# Antibody substitutions at the surface of HicA

The target is the HicA protein from Actinomycetes, possibly a single domain of it.

Target sequence: MADKQLDGLLKDLESQGFTIERRSRGLFAYSPDRTKAPVAIHLTPSDHRSWLNMLSQLKRAGYIRKRK

The binder is an antibody Fv with a heavy chain (HC) and a light chain (LC).

Starting design: VH: QVQLQQSGPRLVRPSQTLSLTCAISGDSINKLGSEWSWIRQSPSRGLEWLGRTIRLVKWTNDYAVSVKSRITVNPDTSRNQFTLQLNSVTPEDTALYYCARAVLLDSVMVIVYWGQGTLVTVSS VL: QSALTQPASVSGSPGQSITISCTGTSSNIGGDGSVSWYQQHPDKAPKVLLYDVSKRPSGVSSRFSGSKSGNTASLTISGLQAEDQADYHCSSSDDNNYTVFGGGTKLTVL

Here is the predicted structure of the unmutated complex.
């Protein structure tokens, strides 16, 4: 369930020029705008607050969420 | 229960390719963020991490510098397994080989699940 | 040659405490890397004992504790028991996010 939603998000990020990297402290999304800080990608099952916080950070890094 | 079951030959001749397989039960290898490693153990070198494959948008591989020119780690999602190929082996590649899975615990990746081990001897 | 240095062997008597050291560099233990400890009994695969320096997975006795200072991590086993006789391995992530291991320490319980 959460894996499909997260999988879709990561594909969307990559299509917008983000790169996903494995670091010692988990996965991080790097914006094509290199002035933006990387955003931690949470692999744990859905915590709605955690998901919304991650999306907010991605939007600040230049991510444009698809409507459907 | 996640289990890693290894298979492969026990004797390999020098200059040949060492090939090992790790079959996964109890979970999908294709799970996003999952990380699958090969680690070997010998009396002279102890445990030695060889490399990994990671399920991101695509599969990403990292290999230890010492074997980078000779190693390939491949996922096989249709069979729920991953493999090690180590080319051009020498007697120094004789070791007990483990496959392993890392999981994310408290924001750190930790190697938690290990296969049973396969002792591979490289000799004429 | 192992990336991390551990003593080859350590011994102790039942009920005593012992400490196993694991020394690396600023690129691994001294940096932002996660330090883990593994227990390995004869003919068995390693089992994670501690992760992120000092955290215990569920089911691991509180007799096992870990710490780190500078480039050196330490595993302490208190109240030694015969079942603690095993090999102990430290590991750390490095600056490239690779895993590096120590050479291992054989613990003998006398």
């Amino acid at each position: 369930m959460a894996d499909k939603q997260l999988d879709g998000l990561l594909k969307d990020l990559e299509s917008q020029g983000f790169t996903i990297e494995r670091r010692s402290r988990g996965l991080f999304a790097y914006s094509p705008d290199r002035t933006k800080a990387p955003v931690a990608i949470h692999l744990t099952p859905s915590d709605h607050r955690s998901w919304l916080n991650m999306l907010s950070q991605l939007k600040r890094a230049g991510y444009i969420r698809k409507r459907k | 229960q996640v289990q890693l079951q290894q298979s492969g030959p026990r004797l390999v001749r020098p200059s040949q390719t060492l090939s090992l397989t790790c079959a996964i039960s109890g979970d999908s290898i294709n799970k996003l963020g999952s990380e699958w490693s090969w680690i070997r153990q010998s009396p002279s070198r102890g445990l030695e991490w060889l490399g990994r494959t990671i399920r991101l948008v695509k599969w990403t591989n990292d290999y230890a510098v010492s074997v980078k020119s000779r190693i390939t780690v491949n996922p096989d999602t249709s069979r729920n397994q991953f493999t090690l190929q180590l080319n051009s082996v020498t007697p120094e590649d004789t070791a007990l080989y483990y496959c392993a899975r890392a999981v994310l615990l408290d924001s750190v990746m930790v190697i938690v699940y290990w296969g049973q081990g396969t002792l591979v001897t490289v000799s004429s | 040659q192992s990336a991390l240095t551990q003593p080859a062997s350590v011994s102790g008597s039942p009920g005593q405490s012992i400490t196993i050291s694991c020394t690396g560099t600023s690129s691994n233990i001294g940096g932002d890397g996660s330090v883990s400890w593994y227990q390995q009994h004869p003919d068995k695969a390693p089992k994670v004992l501690l992760y992120d320096v000092s955290k215990r997975p569920s089911g691991v006795s509180s007799r096992f504790s870990g710490s780190k200072s500078g480039n050196t991590a330490s595993l302490t086993i208190s109240g030694l028991q015969a079942e603690d006789q095993a090999d102990y391995h430290c590991s750390s992530s490095d600056d490239n996010n690779y895993t590096v291991f120590g050479g291992g320490t054989k613990l003998t319980v006398l």

The site spans a target helix (Leu6, Asp7, Leu10, Lys11, Glu14), strand residues (Ile20 to Arg22, Leu27), the loop from Arg23 to Gly26, and Asp3 and Leu43 in other loops. Binder residues are marked HC or LC and numbered sequentially along each chain; unmarked residues belong to HicA. All structures and outcomes here come from computation, not measurement.

## HC p.Ser107Gln

HC Ser107, in CDR-H3, only grazes Ser24, Arg25 and Gly26. Is glutamine here a help, a hindrance, or neither?

Prediction: Neither, really. Glutamine grazes the same residues, suggesting that its extra length finds little to hold. Elsewhere, HC Leu32 loses its packing against Asp7, and LC Asp32 its backbone hydrogen bond to Arg25. The starting design stays.

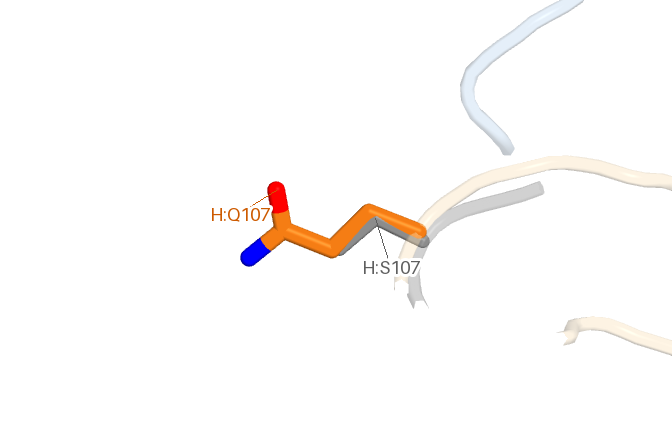
HC p.Ser107Gln, with the old side chain gray and the new one orange; target residues, blue in close-ups, are too distant to appear here. Here and below, any dashes link polar atoms that lie close in one sampled model; some don't hold up in repeat predictions, and the text doesn't count them.

## LC p.Asp32Glu

LC Asp32, in CDR-L1, makes a backbone hydrogen bond to Arg25. Does glutamate do anything to binding at all?

Prediction: Not really, and it is not kept. Glutamate only brushes Arg23, Ser24 and Arg25, while HC Arg52 stops packing against Arg22 and HC Val108 against Arg25. Retaining a negative charge near this basic loop may cushion those losses.

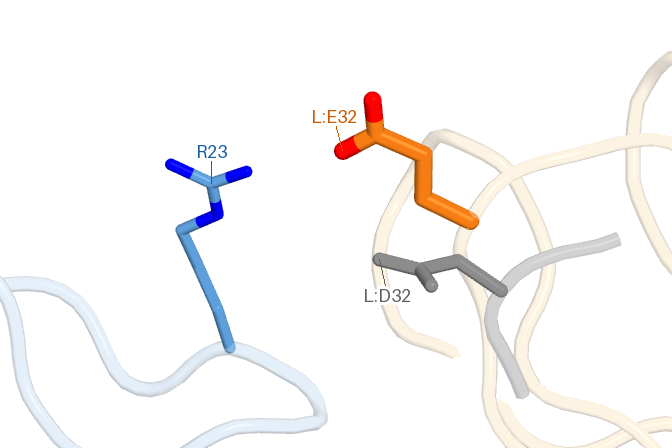
LC p.Asp32Glu beside target Arg23.

## HC p.Glu35Phe

HC Glu35, in CDR-H1, forms a salt bridge with Arg22. What is the effect of phenylalanine?

Prediction: Negative, strongly so. The antibody can no longer be placed reliably on HicA, and the substitution is dropped. Losing the charged partner of Arg22 is a likely cause.

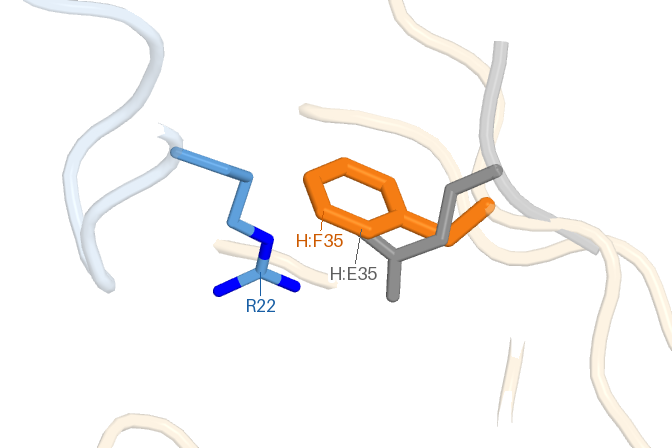
HC p.Glu35Phe laid onto the earlier design's pose, with target Arg22.

## HC p.Lys31Thr

HC Lys31, in CDR-H1, makes only glancing contact with Asp3. What is the verdict on threonine: help, hindrance, or neither?

Prediction: Neither. Threonine has no consistent target contact, and HC Leu56 loses its packing against Ile20. The lysine seems too peripheral to gain much from the nearby acid. The starting design remains the best design so far.

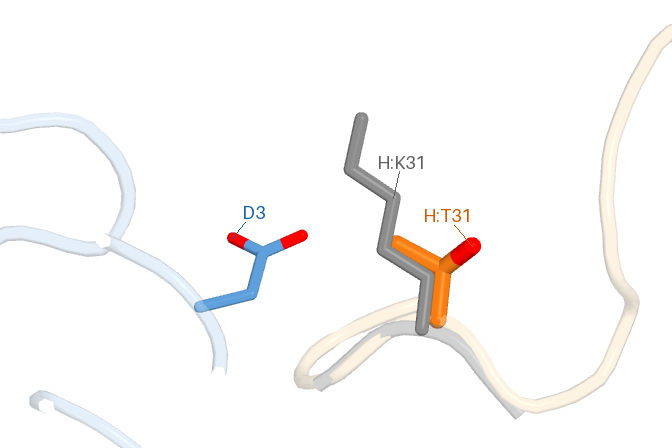
HC p.Lys31Thr near target Asp3.

## LC p.Asn97Asp

LC Asn97, in CDR-L3, hydrogen-bonds to the backbone of Arg22 and Ser24 and rests against Arg23. Does aspartate change binding?

Prediction: Yes, it greatly strengthens predicted binding, giving the best design so far. Aspartate forms a salt bridge with Arg23, a backbone hydrogen bond to Arg22, and hydrogen bonds to both the backbone and side chain of Ser24. It also packs against Arg23 and Ser24, although LC Asp32 loses its bond to Arg25. The gain probably comes from adding a complementary charge with almost no change in shape.

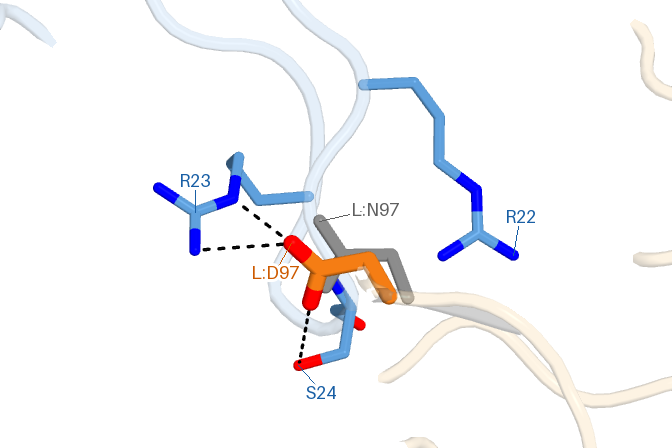
LC p.Asn97Asp with target Arg22, Arg23 and Ser24.

## LC p.Asp52Thr

LC Asp52, in CDR-L2, forms a salt bridge with Arg25. In brief, what is the effect of threonine?

Prediction: Strongly negative, so aspartate stays. Threonine scarcely reaches Arg25, and LC Asp97 loses its backbone hydrogen bond to Arg22. A neutral hydroxyl is probably a poor replacement for a carboxylate facing arginine.

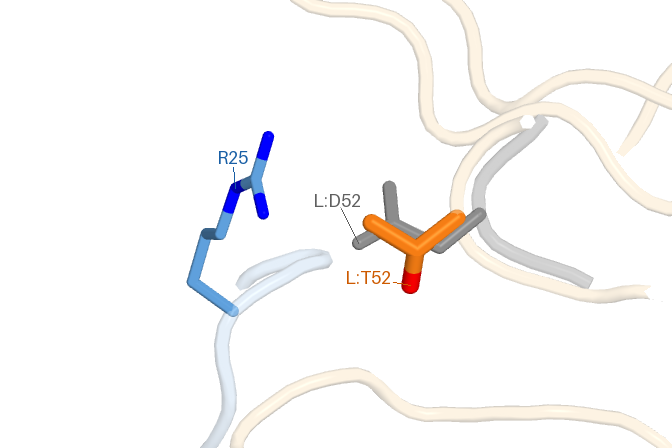
LC p.Asp52Thr with target Arg25.

## HC p.Val57Tyr

HC Val57, in CDR-H2, sits against Leu10, Lys11 and Glu14 on the helix. Would tyrosine help, hinder, or do neither?

Prediction: It hinders, and valine stays. Tyrosine keeps those contacts, reaches Asp7 and hydrogen-bonds to Glu14. The contacts do not explain the decline, though the large ring may be awkward to accommodate.

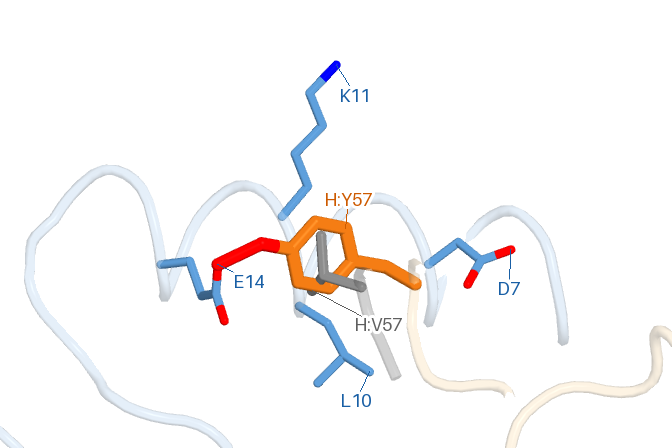
HC p.Val57Tyr with target Asp7, Leu10, Lys11 and Glu14.

## LC p.Asp97Glu

LC Asp97 holds Arg22, Arg23 and Ser24 through hydrogen bonds, packing and a salt bridge. Does glutamate make any difference?

Prediction: Yes, it greatly weakens modelled binding and is set aside. Glutamate makes no lasting target contact. LC Asp32 regains its bond to Arg25, but HC Arg52 loses packing against Arg22 and HC Leu56 against Ile20. Since the charge is unchanged, the extra methylene probably carries the carboxylate out of position.

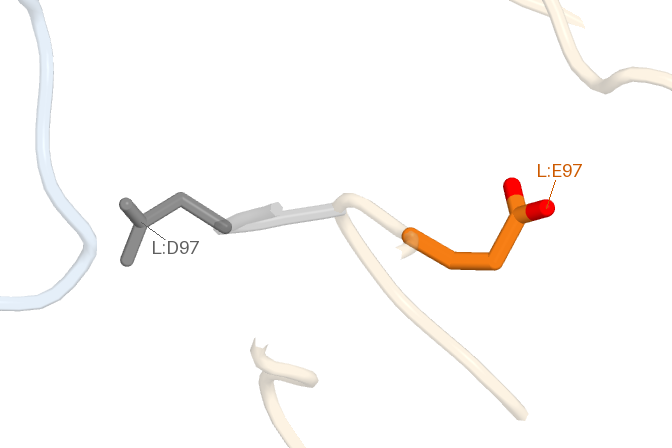
LC p.Asp97Glu, with the old binder laid onto the new pose and no target residue near enough to draw.

## HC p.Glu35Val

HC Glu35 pairs with Arg22 in the best design so far. What is the effect of valine on binding?

Prediction: Strongly negative, and glutamate stays. No dependable bound arrangement emerges. Valine is much smaller than phenylalanine yet fares similarly, which points to the missing charge more than to bulk.

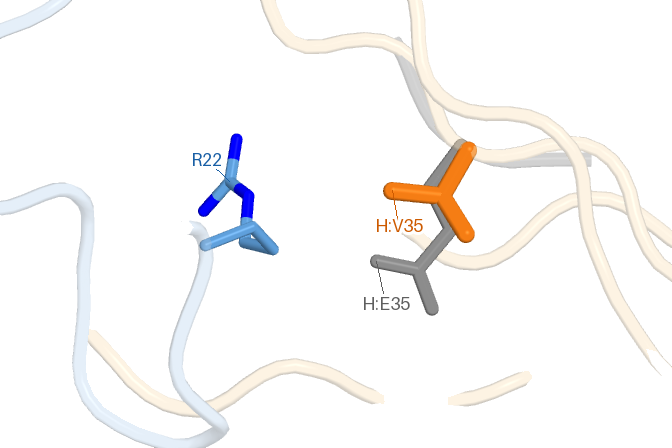
HC p.Glu35Val with target Arg22.

## HC p.Lys31Thr alongside LC Asp97

HC Lys31 still only skims Asp3. With LC Asp97 now present, is threonine a help, a hindrance, or neither?

Prediction: Neither, again, and lysine stays. Threonine also skims Asp3 here. Similar results in two backgrounds suggest that this lysine contributes little.

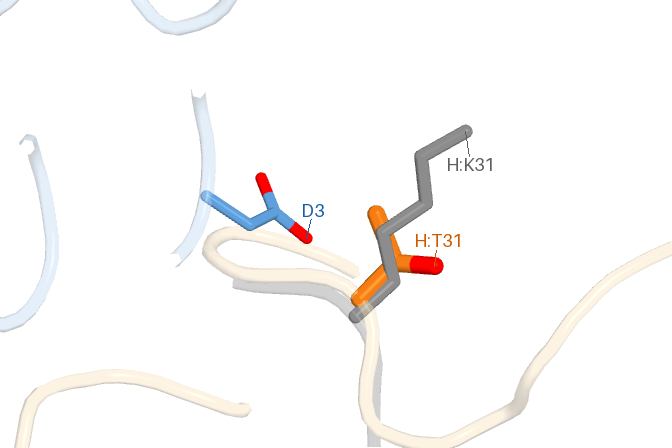
HC p.Lys31Thr beside target Asp3.

## HC p.Val57Thr

HC Val57 lies against Leu10, Lys11 and Glu14. Does threonine do anything to binding?

Prediction: Not really, so valine is retained. Threonine preserves the packing and adds a hydrogen bond to Glu14. Both threonine and tyrosine make that bond without improving the design, so a compact shape seems to matter more.

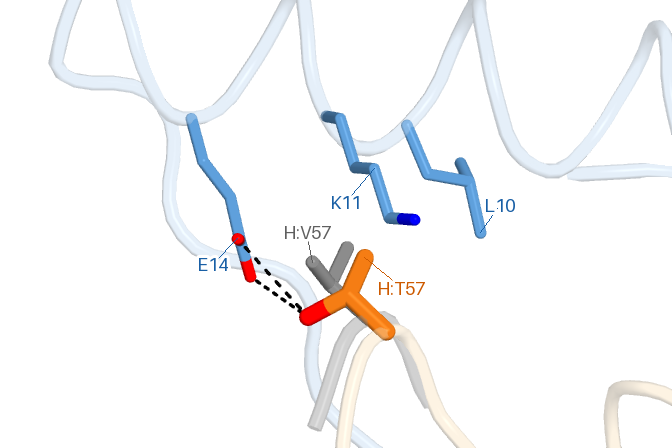
HC p.Val57Thr with target Leu10, Lys11 and Glu14.

## HC p.Val108Glu

HC Val108, in CDR-H3, now only brushes Ser24 and Arg25. What is the effect of glutamate?

Prediction: Negative, by a wide margin, and it is dropped. Yet glutamate forms a salt bridge with Arg25, HC Leu104 gains packing against Leu43, and LC Asp32 regains its bond to Arg25. These gains leave the result unexplained. One possibility is that another acid near those already facing Arg25 costs more in repulsion and lost hydration than it returns.

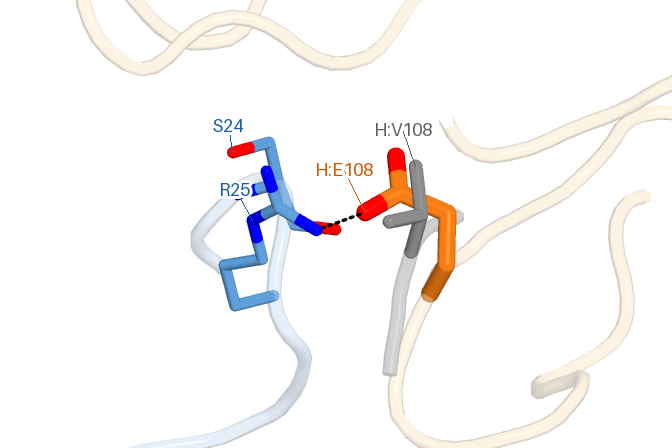
HC p.Val108Glu with target Ser24 and Arg25.

## HC p.Glu35Pro

HC Glu35 supplies the salt bridge to Arg22. What is the verdict on proline: help, hindrance, or neither?

Prediction: A large hindrance, leaving the antibody's placement uncertain, so glutamate stays. Proline may strain the backbone, but the simplest inference is that it lacks the carboxylate, as do phenylalanine and valine.

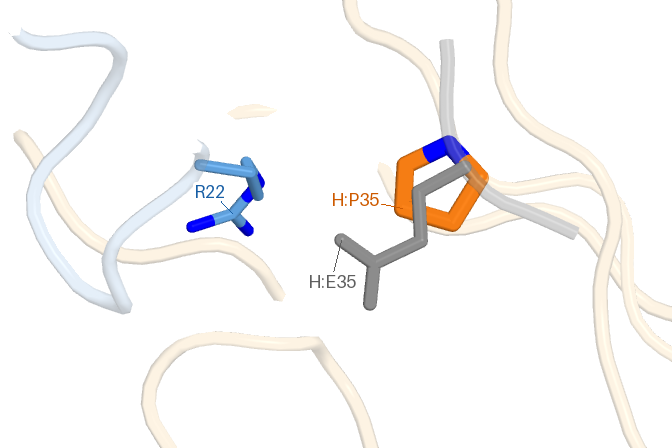
HC p.Glu35Pro with target Arg22.

## HC p.Leu32Val

HC Leu32, in CDR-H1, nestles against Leu6, Asp7, Leu10 and Leu43. Does valine alter binding at all?

Prediction: Yes, it strengthens computed binding and is carried forward. Valine packs against Asp3, Leu6 and Asp7 and makes a backbone hydrogen bond to Asp3. It gives up Leu10 and Leu43, but HC Leu104 picks up Leu43 and HC Met109 reaches Gly26. The shorter side chain may let the loop settle closer to the start of the helix.

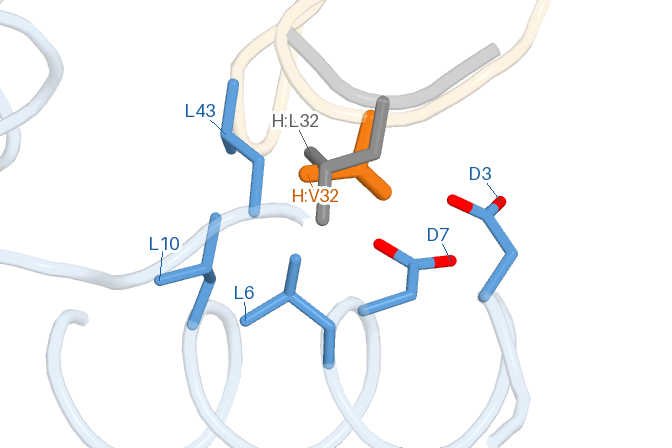
HC p.Leu32Val with target Asp3, Leu6, Asp7, Leu10 and Leu43.

## HC p.Ile54Thr

HC Ile54, in CDR-H2, leans against Arg22. What is the effect of threonine?

Prediction: Positive, and it is kept. Threonine still packs against Arg22. Elsewhere, LC Asp32 gains a salt bridge and a backbone hydrogen bond with Arg25, while HC Met109 loses Gly26. The local contact does not explain the gain, though a smaller, polar neighbour may suit arginine or allow a favorable shift across the interface.

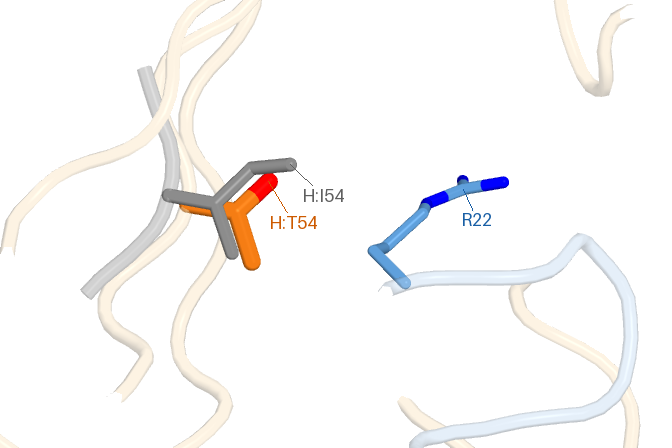
HC p.Ile54Thr with target Arg22.

## The resulting design

The best design overall combines LC p.Asn97Asp, HC p.Leu32Val and HC p.Ile54Thr. It ranks far above the start, and its interface is predicted with confidence.

Final design: VH: QVQLQQSGPRLVRPSQTLSLTCAISGDSINKVGSEWSWIRQSPSRGLEWLGRTTRLVKWTNDYAVSVKSRITVNPDTSRNQFTLQLNSVTPEDTALYYCARAVLLDSVMVIVYWGQGTLVTVSS VL: QSALTQPASVSGSPGQSITISCTGTSSNIGGDGSVSWYQQHPDKAPKVLLYDVSKRPSGVSSRFSGSKSGNTASLTISGLQAEDQADYHCSSSDDNDYTVFGGGTKLTVL

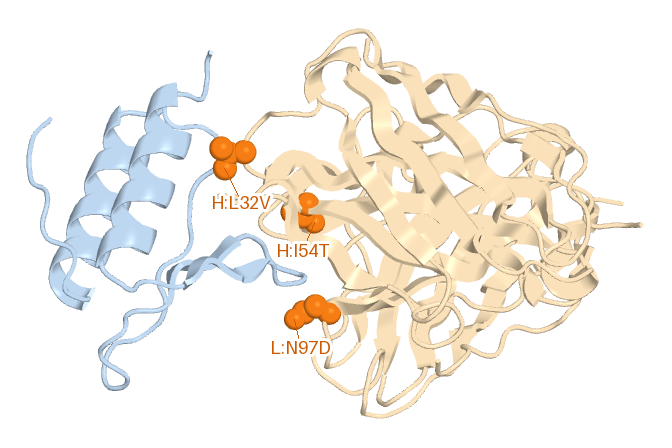
The whole final complex, with HicA pale blue, the antibody pale orange and the side chains that differ from the start as orange spheres.

## What does HicA want from a binder?

The predictions favor precisely placed acids facing the target's arginines: HC Glu35 for Arg22, LC Asp97 for Arg23, and LC Asp52 for Arg25. LC Asp32 also pairs with Arg25 in the final design, although glutamate is tolerated there in the starting one.

Around these charges, they favor compact side chains: valine at HC 32 and valine or threonine at HC 57 against the helix, and threonine at HC 54 beside Arg22. The modelled interface also includes a salt bridge from HC Arg55 to Asp7 and packing by HC Leu56, HC Leu104 and HC Met109, though no substitution tests them.

The predictions argue against removing the acid at HC 35 or LC 52, lengthening it at LC 97, adding glutamate at HC 108, or placing tyrosine at HC 57. An extra hydrogen bond or salt bridge does not by itself ensure better predicted binding.